Student: The target is a Thioredoxin family protein from Bacteroidota, possibly one domain of it. Its sequence is: MAVSNVNDSEFNKALKTHDDVIVKYYADWCGACRLYAPIFKRLSEDKRFKKVKFLEVNIDHCPRAKGKVKIDFIPFVATFKNGELLDAMPTTQQTKTVIMLEELVRYDALIEHNYR
The binder is a nanobody, numbered sequentially along the chain, and it serves as the first reference: QVQLVESGGGSVQAGGSLRLSCAASGYIDSILAVGWFRQAPGKEREGVAALIIKHGITYYADSVKGRFTVSLDNAKNTVYLQMNSLKPEDTALYYCAAKLSSSGDAELPKYYDYWGQGTQVTVSA

Predicted structure:
């Protein structure tokens, strides 16, 4: 299973043990979240993002994980590089999510190249 | 139970400017975002700009970035769309819309609950 449903403890552990993490924040009452879920799942199975840990967090049950970001609308997506927030936005769109994932996987390569 | 009234549309030459207004009334305290949308003949309604009220965050379509600016006047309960450097492809019926739900994004029309009747913008070459 490519997408991990996590509580606050598992969320914190995932940030400590994985370099590249993407998180979908959702709630059970959220209809747009149900439509977005298969998009997020499909991306978790994409070979381009094989190194990325895909998490989903229920905002009604995970106050600490929710507190890492400022959420106005859900589904809300955030990326973490080496435990630090890299990018965050509300989105229901595959194209926006792909841009975030591409930035996440290329971050170290871009920084290393620019500072060599 | 939210009413939105657009104004400020009209005809302008390419390179010109217009400012659209969206006056909101009714249960306006429940509004989470105001979006500007446009629809040209034969095309689908598309997002132009949005303002997320709580944090003041703005979003723009790539085609209008750097030319259009959305802003809010809280005292007048009015959202503005300043449109500079207008092009013929900006010709459309412009709508403002209010989003009252935290479900969905601020870019797609289907996530907006209340709509104005629209104001026409025509940009001639």

Tutor: Every structure and every verdict on binding here is computed; none comes from an experiment.

Student: Take Tyr111His, in CDR3. Which is predicted to bind the target more tightly, this mutant or the reference?

Tutor: The reference, by a wide predicted margin, so it stays. There, the binder's Tyr111 lies against the target's Ala32 and Thr92. With His111 the model can't place the interface dependably, so its contacts are unknown. A likely reason is that histidine is smaller and more polar, and covers these residues less well.

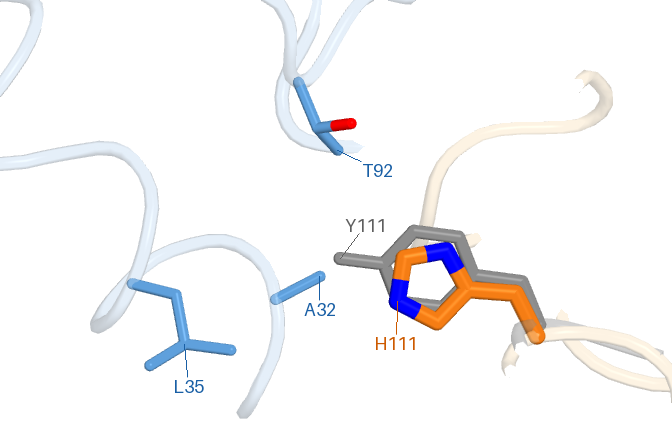
Tyr111His laid onto the earlier design's pose, with the old side chain gray, the new one orange, and the target's Ala32, Leu35 and Thr92 blue. Only one of the repeated predictions is pictured each time, with dashes for its possible hydrogen bonds; a bond that most other predictions lack is treated as absent in the text.

Student: Next is Ala106Pro, also in CDR3. Is this mutant predicted to bind more tightly or more loosely than the reference?

Tutor: More tightly, by a plain predicted margin, so it becomes the new reference. Ala106 touches only the target's Phe73, while Pro106 touches both Phe73 and Pro90. Elsewhere, the binder's Tyr59 now meets Pro90, and its Asp105 gains a hydrogen bond to Gln93. Proline's larger nonpolar surface probably suits this greasy patch.

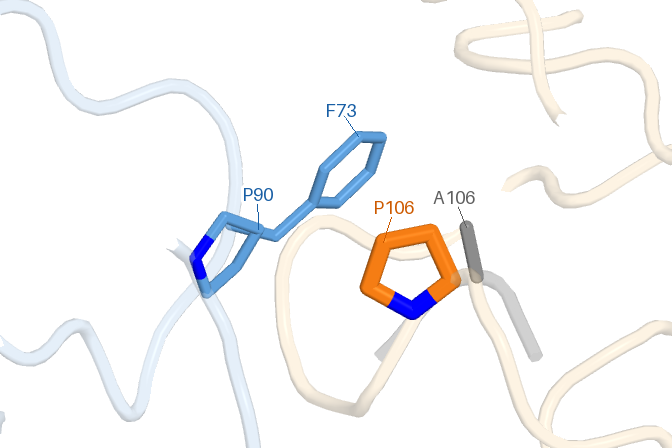
Ala106Pro, with the target's Phe73 and Pro90.

Student: Now a double mutant in CDR3, Ser102Val with Asp105Thr. How does the pair affect predicted recognition of the target?

Tutor: Recognition suffers badly in the prediction, and the Pro106 design remains the reference. In it, Ser102 pairs backbone to backbone with the target's Ile74. The side chain of Asp105 hydrogen-bonds to Thr92, to that residue's backbone and to Gln93, and also rests against Thr91 and Thr92. No reliable pose emerges for the mutant, and this result alone can't say which substitution does the harm.

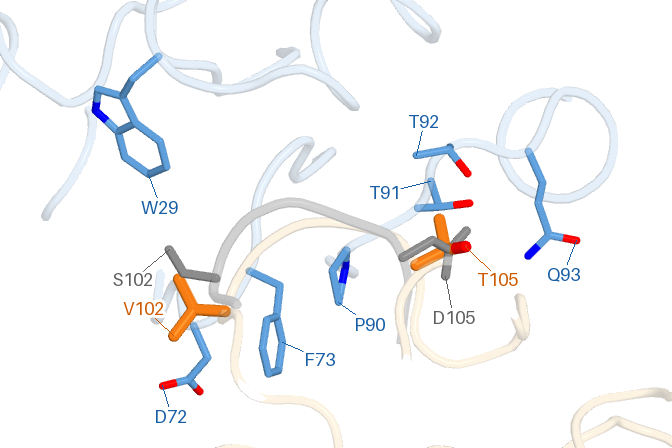
Ser102Val and Asp105Thr laid onto the earlier design's pose, with the target's Trp29, Asp72, Phe73, Pro90, Thr91, Thr92 and Gln93.

Student: Here is a statement about another CDR3 position: Gly104Val would impair recognition of the target. True?

Tutor: True; recognition is predicted to be severely impaired, and the reference is kept. Gly104 forms a backbone-to-backbone hydrogen bond with the target's Ile74. The model gives no trustworthy placement for Val104. Valine adds a branched side chain where glycine has none, and there may be no room for it.

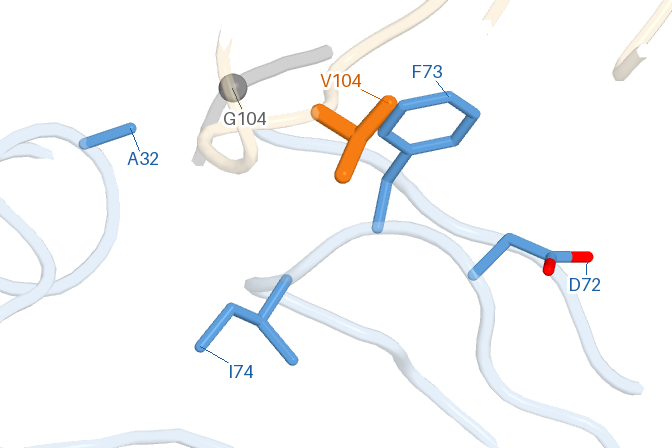
Gly104Val laid onto the earlier design's pose, with the target's Ala32, Asp72, Phe73 and Ile74.

Student: Asp105Thr now comes by itself. Is this mutant a weaker or a stronger predicted partner?

Tutor: Much weaker, it appears, so the reference stands. This substitution is enough to cause a large predicted loss without any change at Ser102, whose own part in the earlier pair remains unknown. Asp105's hydrogen bonds to Thr92 and Gln93 can't be traced in the mutant, whose pose is unreliable. Threonine lacks aspartate's negative charge, and its single hydroxyl is probably a poor replacement here.

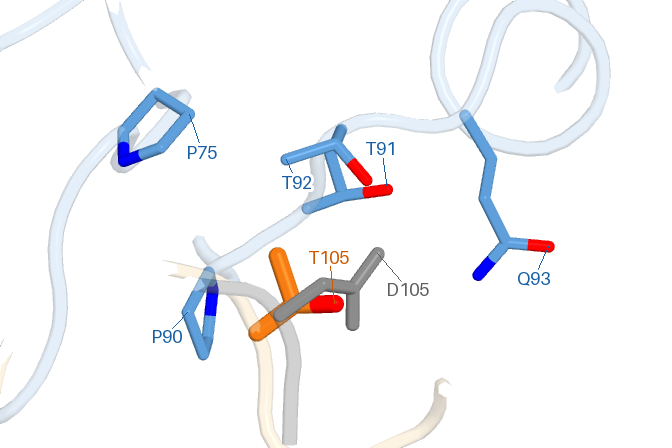
Asp105Thr laid onto the earlier design's pose, with the target's Pro75, Pro90, Thr91, Thr92 and Gln93.

Student: Back to position 104, with Gly104Leu. Which is predicted to bind more tightly, the mutant or the reference?

Tutor: The reference again, and by a lot. It keeps the backbone pairing between Gly104 and the target's Ile74, whereas the Leu104 interface can't be modelled with confidence. Leucine's bulk is a plausible problem, as valine's was.

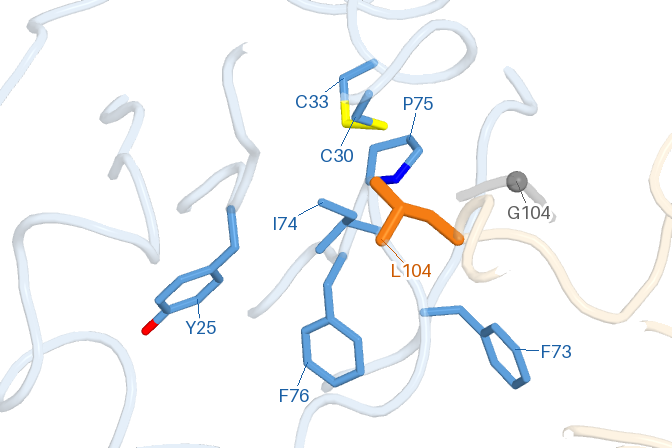
Gly104Leu laid onto the earlier design's pose, with the target's Tyr25, Cys30, Cys33, Phe73, Ile74, Pro75 and Phe76.

Student: Leu108Lys is further along CDR3. Is it predicted to bind more tightly or more loosely than the reference?

Tutor: Far more loosely, so nothing is carried forward. In the reference, Leu108 sits against the target's Gln93. The mutant's contacts are too uncertain to describe. Exchanging a greasy side chain for a charged one probably costs favorable packing.

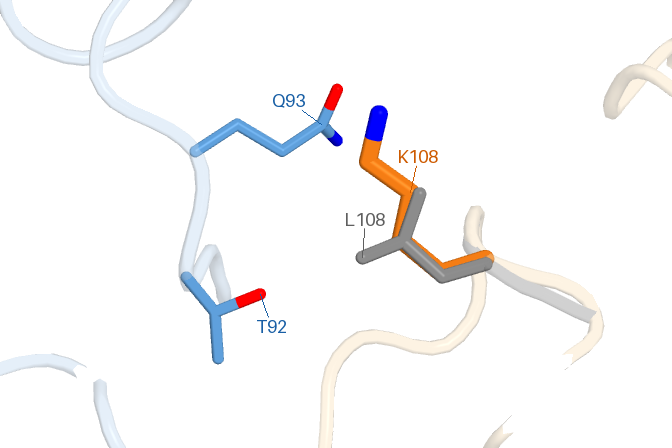
Leu108Lys laid onto the earlier design's pose, with the target's Thr92 and Gln93.

Student: In CDR2 there is Ile57Leu. What does it do to predicted recognition?

Tutor: Recognition looks essentially the same, and the reference is retained. Ile57 only grazes the target's Asp72, and Leu57 makes no lasting contact with the target. The two side chains are also alike in size and greasiness, so a small effect is unsurprising.

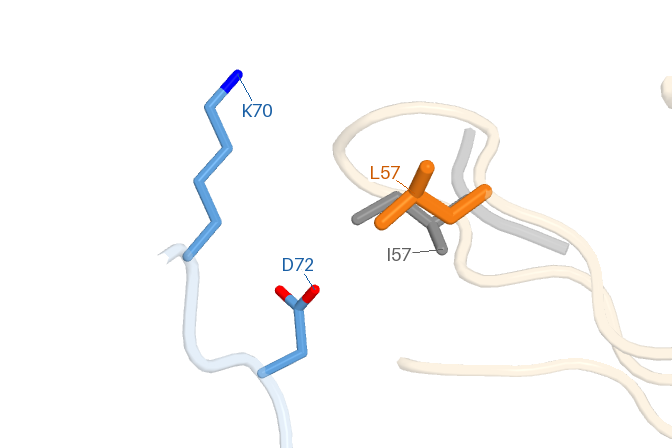
Ile57Leu, with the target's Lys70 and Asp72.

Student: Another statement, about two CDR3 substitutions made together: Ser102Asn and Pro106Arg would impair recognition. True?

Tutor: True, and the predicted damage is large; the reference holds. Ser102 contributes its backbone bond to Ile74, and Pro106 covers the target's Phe73 and Pro90. Neither new residue can be placed with confidence. A charged arginine seems ill suited to that nonpolar patch, but the pair doesn't reveal how the blame divides.

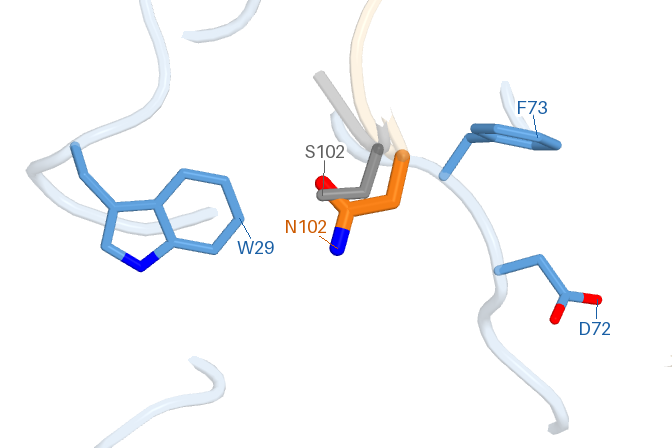
Ser102Asn laid onto the earlier design's pose, with the target's Trp29, Asp72 and Phe73.

Student: Consider Leu108Asn together with Lys110Ser, both in CDR3. Is this mutant a weaker or a stronger predicted partner?

Tutor: Much weaker, by the model's reckoning, so the reference is unchanged. Leu108 rests on the target's Gln93, while Lys110 makes only marginal contact with Leu35. The mutant has no dependable pose. Losing the greasy leucine could matter, as Leu108Lys also fares badly, but the share due to Lys110Ser is unknown.

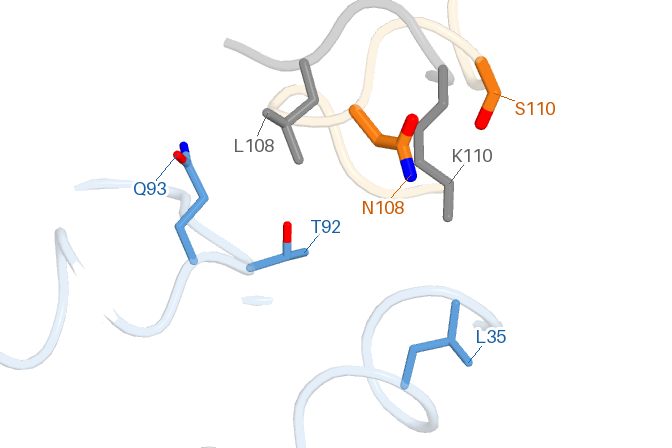
Leu108Asn and Lys110Ser laid onto the earlier design's pose, with the target's Leu35, Thr92 and Gln93.

Student: Gly104Ser puts a much smaller side chain at position 104. Does the mutant or the reference bind more tightly in the prediction?

Tutor: The reference, once more by a wide margin. Gly104's backbone bond to Ile74 can't be confirmed in the mutant, for want of a reliable pose. Serine is small and polar, valine and leucine are larger and greasy, and all three are predicted to do badly. The simplest inference is that this spot tolerates no side chain.

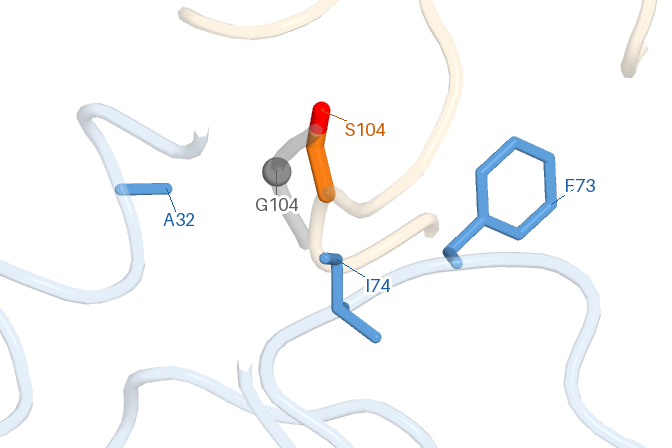
Gly104Ser laid onto the earlier design's pose, with the target's Ala32, Phe73 and Ile74.

Student: What about Ser103Asp, next door? Is it predicted to bind more tightly or more loosely?

Tutor: More tightly, by a clear predicted margin, and it becomes the new reference, alongside Pro106. The side chain of Ser103 touches the target's Cys30 and hydrogen-bonds to the backbone of Ala32. Asp103 keeps both contacts and adds a hydrogen bond to the backbone of Gly31. Aspartate's longer, charged side chain probably helps it hold both.

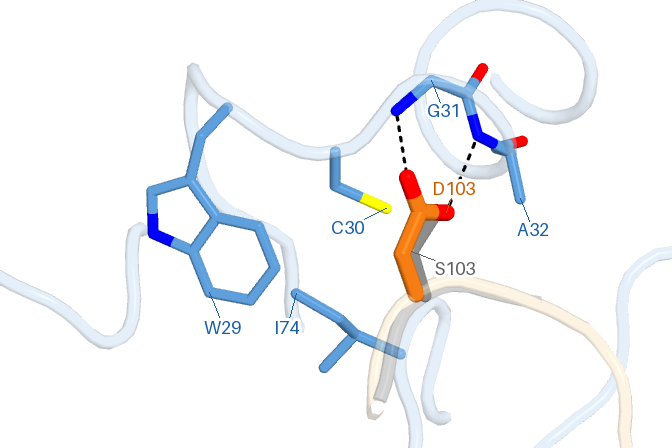
Ser103Asp, with the target's Trp29, Cys30, Gly31, Ala32 and Ile74.

Student: Over in CDR1, how does Leu32Ser affect predicted recognition?

Tutor: Recognition suffers heavily, so the Asp103 design stays the reference. Both Leu32 and Ser32 touch the target's Phe73, so the list of contacts doesn't show the loss. Serine is smaller and more polar, though, and presumably offers the aromatic ring much less nonpolar surface.

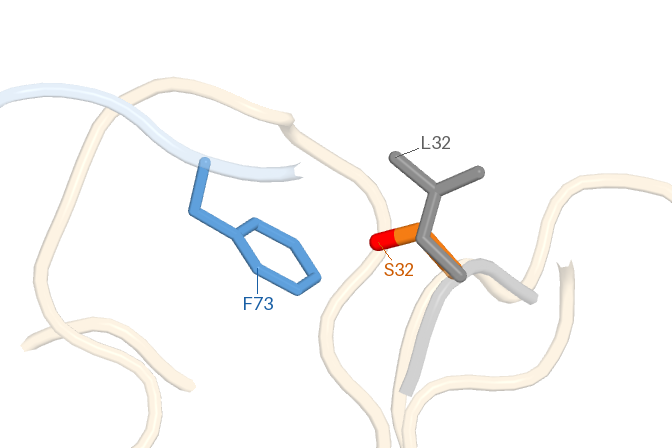
Leu32Ser, with the target's Phe73.

Student: A statement about a pair: Ile28Thr in CDR1 with Ile52Ser in CDR2 would impair recognition. True?

Tutor: Not true; recognition is predicted to improve plainly, and both substitutions are carried into the new reference. Residue 28 has no steady contact with the target before or after. Ile52 lies against Asp72 and Phe73; Ser52 gives up Phe73 but hydrogen-bonds to Asp72. That polar match may account for the gain, though the two substitutions are never separated.

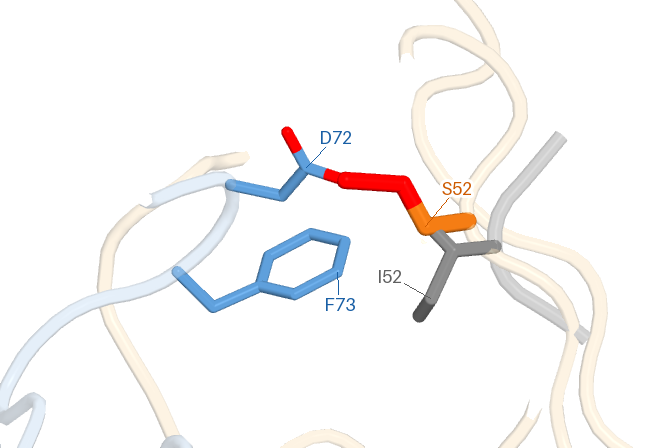
Ile52Ser, with the target's Asp72 and Phe73.

Student: Pro106Tyr revisits CDR3. Is this mutant a weaker or a stronger predicted partner?

Tutor: Weaker, and by a large margin, so the reference survives. Pro106 touches Phe73 and Pro90, but Tyr106 keeps only Phe73. The binder's Tyr59 gains contact with Phe73, while Leu32 loses its own and Asp105 loses its bond to Gln93. Tyrosine's bulk probably disturbs its neighbors.

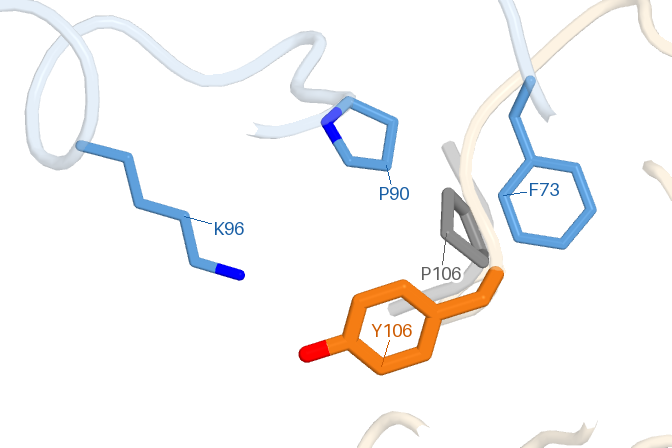
Pro106Tyr, with the target's Phe73, Pro90 and Lys96.

Student: Which design ends up best overall, then?

Tutor: The one carrying Ile28Thr, Ile52Ser, Ser103Asp and Ala106Pro, which is predicted to bind far better than the starting nanobody. Its sequence is: QVQLVESGGGSVQAGGSLRLSCAASGYTDSILAVGWFRQAPGKEREGVAALSIKHGITYYADSVKGRFTVSLDNAKNTVYLQMNSLKPEDTALYYCAAKLSSDGDPELPKYYDYWGQGTQVTVSA

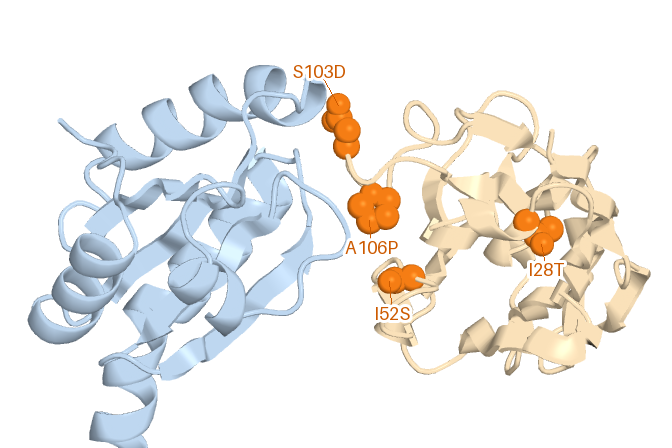
The whole final complex, with the target pale blue, the binder pale orange, and the side chains that differ from the start shown as orange spheres.

Student: What does this target want from a binder?

Tutor: The predictions favor a greasy cluster around the target's Phe73 and Pro90. Leucine is preferred to serine at 32, and proline to alanine or tyrosine at 106; arginine there was seen only within a failing pair. Leu108 and Tyr111 also look worth keeping, since polar replacements at 108 and histidine at 111 do poorly.

Around that cluster, the predictions favor well-placed polar groups. Aspartate suits 103, where it reaches the backbone of Gly31 and Ala32, and 105, where it bonds to Thr92 and Gln93. Serine at 52 probably helps through Asp72, with the doubt that Ile28Thr came with it. Glu107, which pairs with the target's Lys96, and His55, which bonds to Asp72, look useful from their contacts but were never varied.

Position 104 should stay glycine, since every side chain tried there is predicted to be costly. Ser102 also pairs through its backbone with Ile74, but it was changed only alongside other residues, so caution there is sensible rather than proven.